A binder for this site on a bacterial tail protein had to satisfy the backbone hydrogen bonds of an exposed strand edge while covering nonpolar side chains bordered by acidic ones. All structures here were modelled, and every statement about binding is a prediction from those models, not a measurement.

Target sequence: MGVKLGLDAVIKFKAGGQAGGGSWTEMPNVRDVTLNLEGSEADATRRGSGGWRAVLLAIQDAAVEFEMVWDTADAGFAAMRDSFLNREMVGLQVLDANDGEGLQADFQVMSFTRNEPLEEVITVSVTAKPTYSATPPSWIEPEGGGGGGGGS

Starting minibinder: SNFRFTLNRRTSPEAMRAALPRLERLYERMKEAIERFGGDPEDRFKLAFLKAFIEAIKKRLERA

Backbone model:
């Protein structure tokens, strides 16, 4: 494969979340992966009215956004759709390569929007936000070509 | 002031370098607050997500 531009992330999913019984599976045909953080620095620096609580409230939104192909036969498509429709947790890994490094967390799909661009394949715009989980987000690192312990 | 940090394939190294010290400062303050006062699961989740976001920026800057 040729040179990758910027953050062309690979997304893997696990239905049911990080603690689910299945395996991490790559979502094919994902593009335009975006990580977002939003909040208020004034809350993060405020003192006097519960300064420590204001710091903890500084991050007000965190999201992973991406597009994928509308393919009802694809397991990743189904997992995102089911997370959205049934309000089910899904585990996502956002990696810099298939065997690369990246963010892992439990997410809730918050929007699942069909796009019908003129003369292009039908896509879905997905927004997933971190959701409460007993398994916190983590940074996944590749094992250096040799095995360590069990995965994920 | 409000902030929005976005990381995708179009995010410039300049934007990432500008954001990184601000994100790291926020991380350390949140970590200290949780250590000193205890955090609920949502607080701990936010801290872990912020750490992962910071590491993604650092790794991308190493390759830039």
């Amino acid at each position: 494969m040729g040179v990758k531009l910027g953050l062309d992330a690979v997304i893997k999913f696990k239905a049911g979340g990080q603690a689910g019984g299945g395996s991490w599976t790559e979502m094919p045909n994902v593009r335009d992966v975006t990580l977002n953080l939003e909040g208020s620095e004034a809350d993060a620096t405020r003192r006097g009215s519960g300064g420590w609580r204001a710091v903890l409230l500084a991050i007000q939104d965190a999201a992973v956004e991406f597009e994928m192909v509308w393919d009802t036969a694809d397991a990743g498509f189904a997992a995102m759709r089911d997370s959205f429709l049934n309000r089910e947790m899904v585990g996502l890994q956002v990696l810099d390569a298939n065997d690369g490094e990246g963010l892992q967390a439990d997410f809730q799909v918050m929007s699942f929007t069909r796009n019908e661009p003129l003369e292009e394949v039908i896509t879905v715009s997905v927004t997933a936000k971190p959701t409460y989980s007993a398994t916190p987000p983590s940074w996944i690192e590749p094992e250096g070509g040799g095995g360590g312990g069990g995965g994920s | 002031s409000n902030f929005r940090f976005t990381l995708n394939r179009r995010t410039s190294p300049e934007a990432m370098r500008a954001a990184l010290p601000r994100l790291e400062r926020l991380y350390e303050r949140m970590k200290e607050a949780i250590e000193r006062f205890g955090g609920d699961p949502e607080d701990r989740f936010k801290l872990a997500f912020l750490k992962a976001f910071i590491e993604a920026i650092k790794k991308r800057l190493e390759r830039a």

The 64-residue binder paired its strand with target residues Leu35 to Glu41. Its first helix covered the target's Trp52, Val55, Leu56 and Ile59, and its second lay across Leu103, Pro130, Pro137 and Trp139. Each candidate was made from, and compared with, the best design so far, called the parent.

The first candidate combined R4S, at a strand arginine salt-bridged to target Glu38, with F45L, at a second-helix ring resting on target Pro130 and Pro137. Predicted binding was essentially unchanged, and the parent was kept. Ser4 gave up the salt bridge, which seemed dispensable, while Leu45 still covered both prolines.

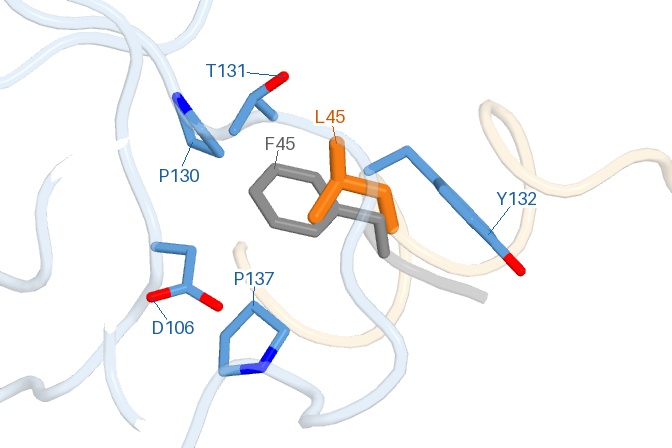
F45L beside target Pro130, Thr131 and Pro137, with the old side chain gray, the new one orange and target residues blue. In every panel, a dashed line is a polar contact in that particular model; the discussion ignores those that don't recur across predictions.

In the second helix, A48K and R60L replaced residues touching target Pro137 and Gly6, respectively. Predicted binding stayed level, and neither was retained. The pose shifted, with Lys48 meeting target Pro136 and Leu60 meeting target Leu7; gains and losses elsewhere may have cancelled.

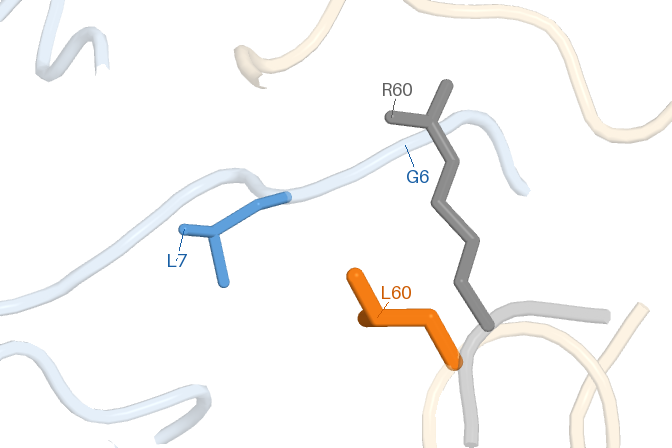
R60L near target Gly6 and Leu7.

F37Y altered a first-helix ring lying against target Trp52, and D43Q a second-helix carboxylate against target Leu56. Predicted binding improved, and this candidate became the parent. Both residues kept their partners, so the contacts did not explain the gain, although removing a charge beside leucine may have eased burial.

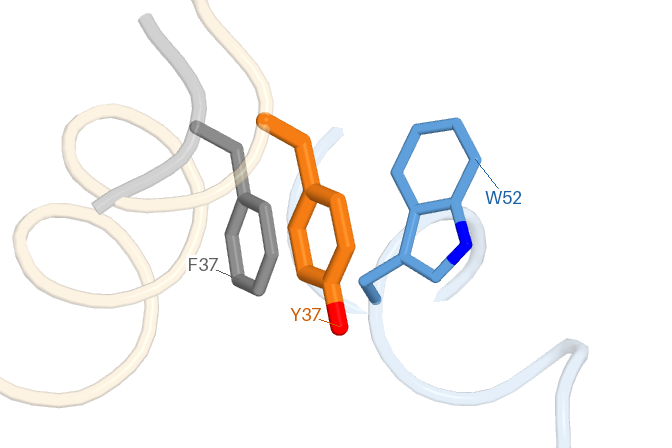
F37Y beside target Trp52.

N2H changed a strand residue that grazed target Gly39 and Ser40, while A56M changed a second-helix alanine touching target Trp139. The pair improved predicted binding and was carried forward. His2 hydrogen-bonded to the Gly39 backbone, and Met56 reached among the target's Leu7, Leu35, Val94, Gly102, Leu103 and Trp139. The binder's loop also gained backbone hydrogen bonds to target Leu7. Filling a nonpolar hollow with flexible methionine plausibly helped, but neither replacement was tested alone.

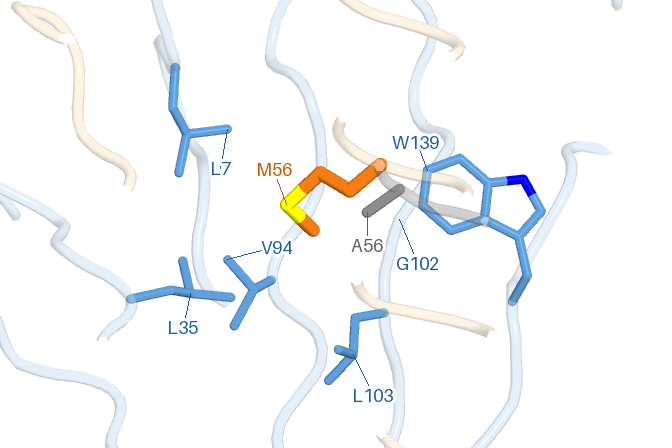
A56M among target Leu7, Leu35, Val94, Leu103 and Trp139.

S12T fell at a loop position without a stable partner, and L50N at a second-helix leucine lightly touching target Leu37 and Ile59. Predicted binding was greatly reduced. Asn50 only brushed Leu37, and binder Lys46 lost its hydrogen bond to the Ile59 backbone. A polar amide probably suited these nonpolar surroundings poorly.

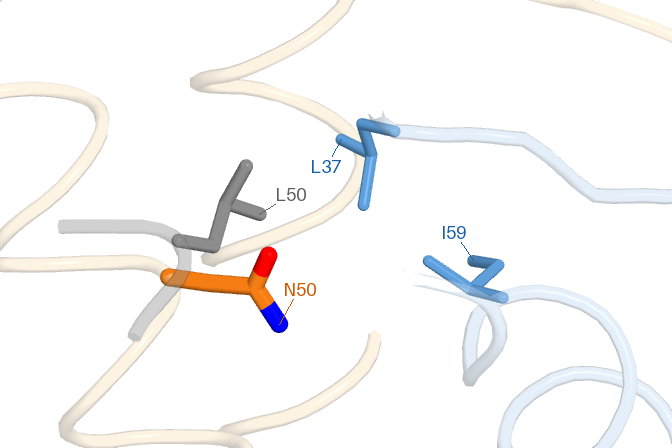
L50N near target Leu37 and Ile59.

R9L replaced a loop arginine whose backbone bonded to target Leu7, and A52K a second-helix alanine against target Leu103. A large reduction in predicted binding followed. The complex could not be modelled reliably, so contacts offered no explanation, though a charge beside Leu103 could have been costly.

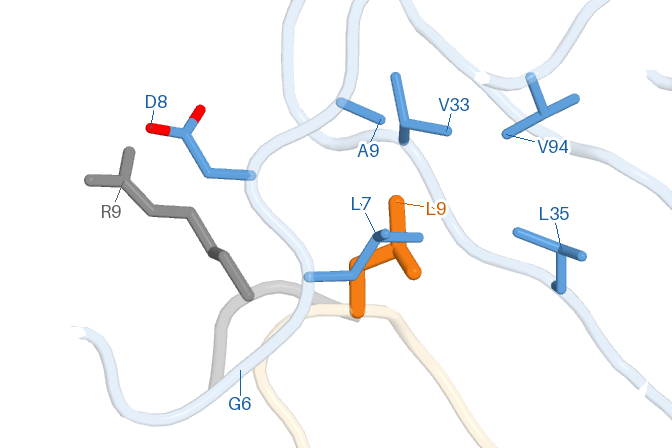
R9L, laid onto the parent's pose, near target Gly6, Leu7 and Asp8.

F3T removed a ring lying along target Leu37 to Glu41. Its companion, R60S, removed an arginine that now contacted target Gly6 and Leu7 and formed a salt bridge with Asp96. Predicted binding was sharply reduced. Thr3 kept only the backbone pairing with target Gly39, and Ser60 scarcely reached the target. Added polarity at position 3, the lost arginine contacts, or both could have been responsible.

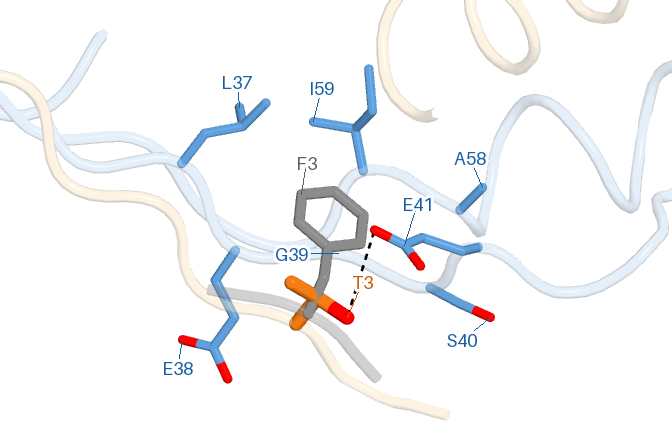
F3T along target Leu37 to Glu41.

Y37F and Q43A trimmed the residues touching target Trp52 and Leu56. With predicted binding about the same, the parent stayed. Phe37 moved to target Ala44, Arg46 and Ala54, and Ala43 had no lasting contact. The earlier gain at these positions may therefore have reflected losing aspartate more than adding a hydroxyl or amide.

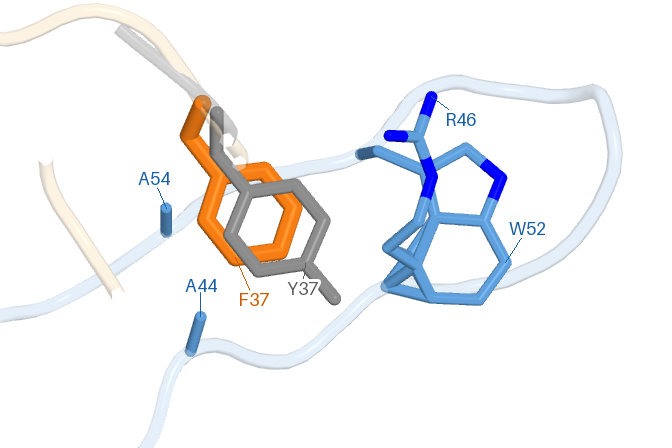
Y37F with target Ala44, Arg46, Trp52 and Ala54.

F3L exchanged the ring along the target strand, and Q43I the glutamine on target Leu56. They left predicted binding unchanged and were not kept. Leu3 preserved the backbone pairing, and Ile43 met target Val55. An aromatic ring thus appeared unnecessary at position 3.

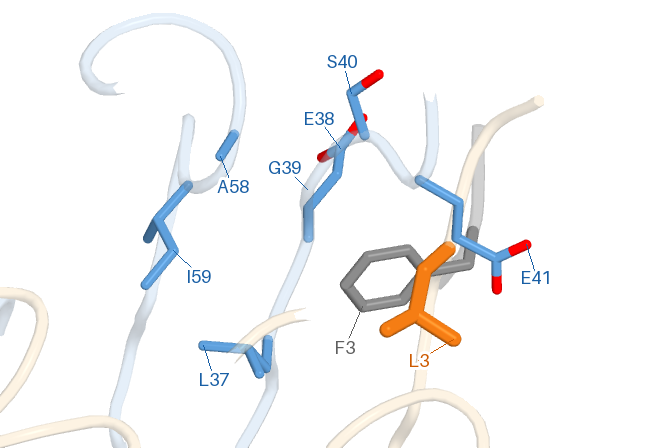
F3L along target Leu37 to Glu41.

Y37W enlarged the ring on target Trp52, while R63M replaced a second-helix arginine salt-bridged to target Asp96. Together they greatly reduced predicted binding. Trp37 stayed on Trp52, but Met63 found no partner, and the loop's backbone bonds to target Leu7 disappeared. Losing the charge pair was a plausible cause, though the bulkier ring could have contributed.

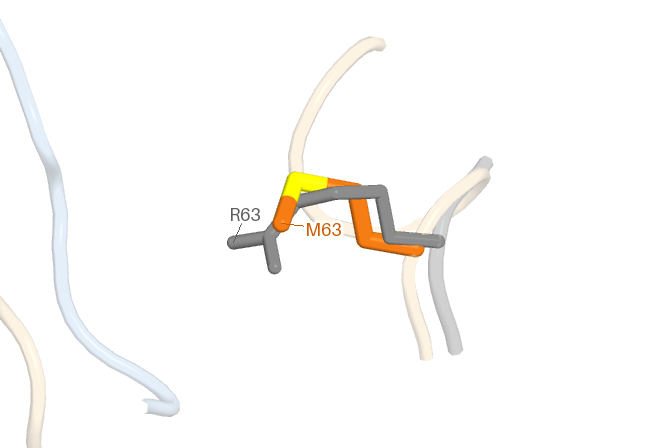
R63M, with the parent laid onto the new pose and no target residue close enough to draw.

R9W changed the loop residue bonded to target Leu7, and F49V a second-helix ring seated among target Leu37, Ala62, Leu103, Pro130 and Pro137. Predicted binding was much reduced. Trp9 lay against target Gly6, while Val49 reached only the prolines, probably leaving nonpolar space unfilled.

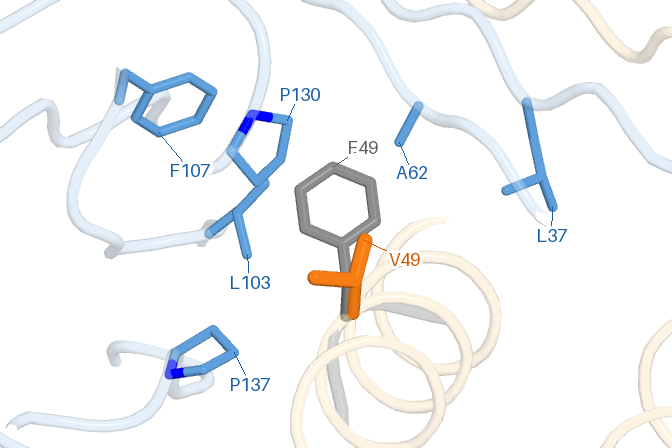
F49V among target Leu37, Ala62, Leu103, Pro130 and Pro137.

R4W replaced an arginine now only skimming target Leu37 and Glu38, and M16I a first-helix methionine skimming target Leu5. This candidate showed reduced predicted binding. Trp4 leaned on Glu38 and Ile16 made no steady contact. Binder Phe3 lost some packing and Asn8 a backbone bond, suggesting a less snug strand and loop.

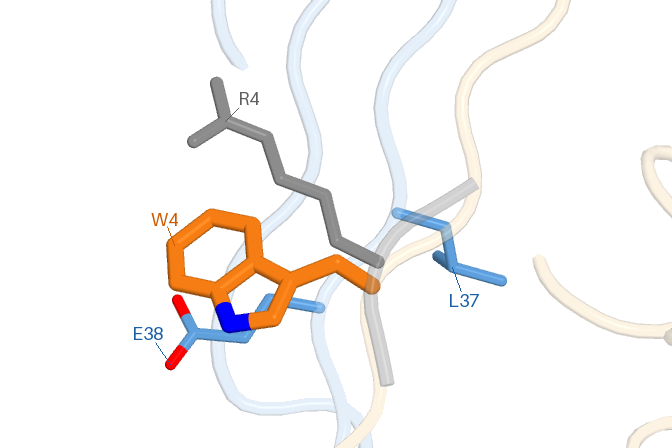
R4W beside target Leu37 and Glu38.

A33R lengthened a first-helix residue on target Leu56, and M56V shortened the methionine in the hollow beside target Leu103. The reduction in predicted binding was large. Arg33 made only glancing contacts, and Val56 retained just target Trp139. An emptied hollow was a likely cause, but a poorly accommodated arginine could also have mattered.

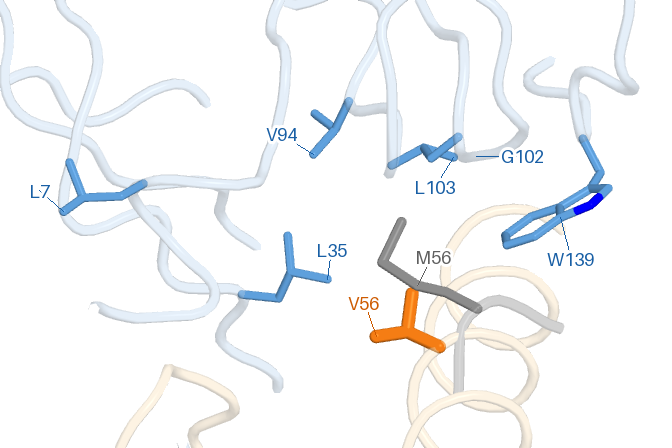
M56V with target Leu35, Val94, Leu103 and Trp139.

L26N changed a first-helix leucine against target Ala58 and Ile59, and K59W a second-helix lysine that touched target Trp139 and paired with Glu101. Predicted binding was strongly reduced. Asn26 instead met target Glu41 and Ala42, while Trp59 contacted target Asp96, Glu101 and Trp139. These contacts apparently could not make up for the lost nonpolar packing and salt bridge.

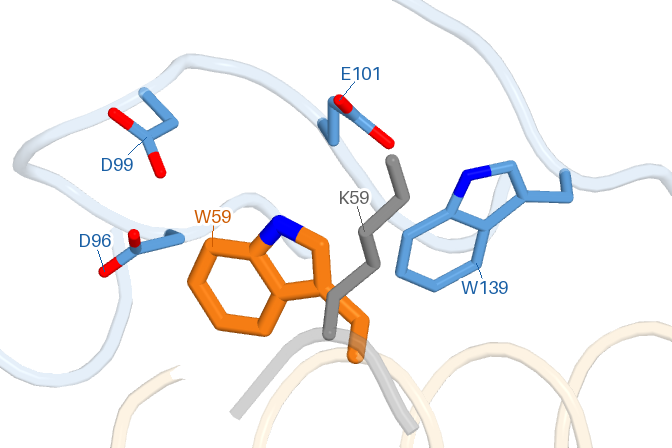
K59W near target Asp96, Glu101 and Trp139.

L50E replaced the leucine near target Leu37 and Ile59, and R60M the arginine engaging target Gly6, Leu7 and Asp96. Predicted binding was reduced. Glu50 placed a carboxylate against Ile59, and Met60 kept its packing without the hydrogen bond or salt bridge; either could have been unfavorable.

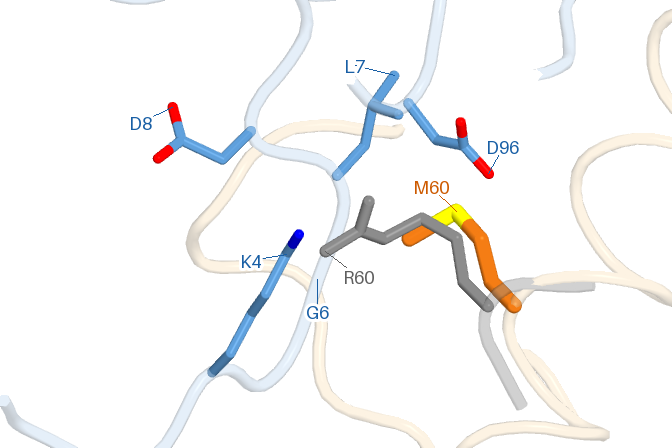
R60M near target Gly6, Leu7 and Asp96.

In the second helix, E42Q neutralized a glutamate lacking a regular partner, and A52L enlarged the alanine on target Leu103. Predicted binding improved, making this candidate the parent. Gln42 met target Tyr132, and Leu52 spanned target Leu103, Pro137, Ser138 and Trp139. Binder Phe49 also reached target Ala105 and Phe107. Broader packing seemingly outweighed the loss of the loop's backbone bonds, although the replacements were not tested separately.

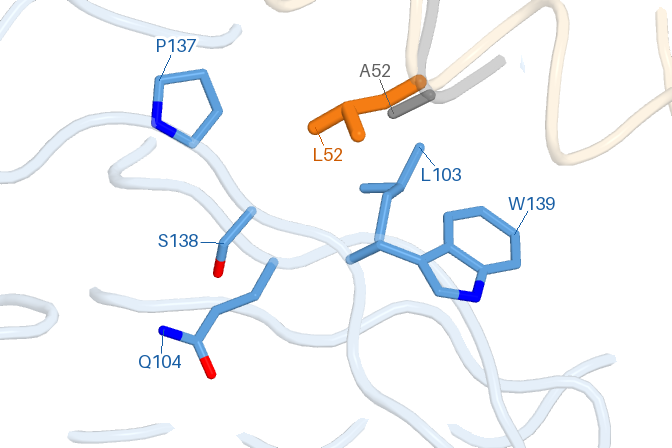
A52L among target Leu103, Pro137, Ser138 and Trp139.

F3V replaced the ring along target Leu37 to Ser40, and F45Y the ring on target Pro130, Thr131, Tyr132 and Pro137. Predicted binding was effectively unchanged, so the parent stood. Val3 kept only its backbone pairing, while Tyr45 hydrogen-bonded to target Gln18 and the backbones of Asp106 and Thr135. Those bonds may merely have offset lost packing or displaced bonds to water.

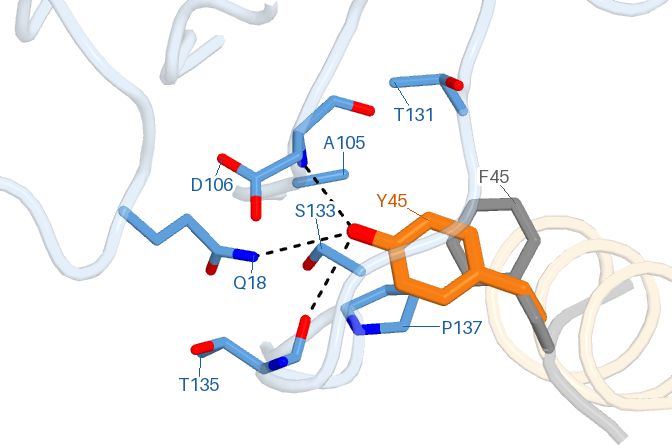
F45Y with target Gln18, Asp106, Thr135 and Pro137.

The best design overall carried N2H, F37Y, E42Q, D43Q, A52L and A56M, and its predicted binding was greatly improved over the start, with a confidently modelled interface.

Final sequence: SHFRFTLNRRTSPEAMRAALPRLERLYERMKEAIERYGGDPQQRFKLAFLKLFIEMIKKRLERA

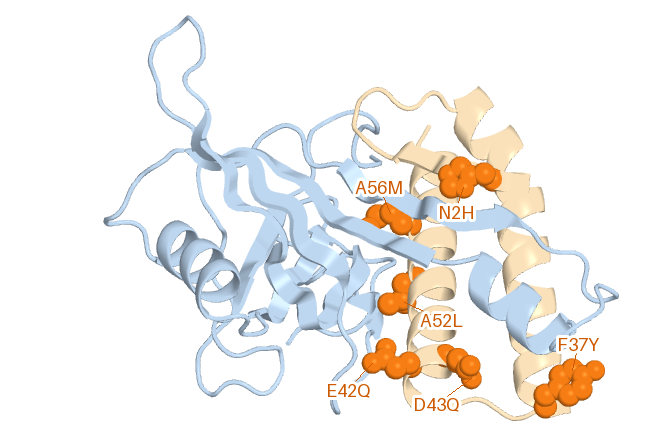
The final complex, with the target pale blue, the binder pale orange and side chains differing from the start as orange spheres.

Because replacements came in pairs, preferences at single positions remained inferences. The predictions favored a binder whose residues 1, 3, 5 and 7 paired with the target's strand edge, and whose second helix set substantial nonpolar side chains (Phe49, Leu52 and Met56) around target Leu103. They also favored leucines at binder positions 26 and 50 near target Ile59, phenylalanine or tyrosine at 37, and neutral residues at 42 and 43. Basic residues suited binder positions 59 and 63, and possibly 60, opposite target Glu101 and Asp96. Positions 3 and 45 accepted several aliphatic or aromatic side chains. The changes to avoid, as predicted, were shrinking 49 or 56, making 3, 26 or 50 polar, placing a charge at 33 or 52, and giving up the second helix's salt bridges.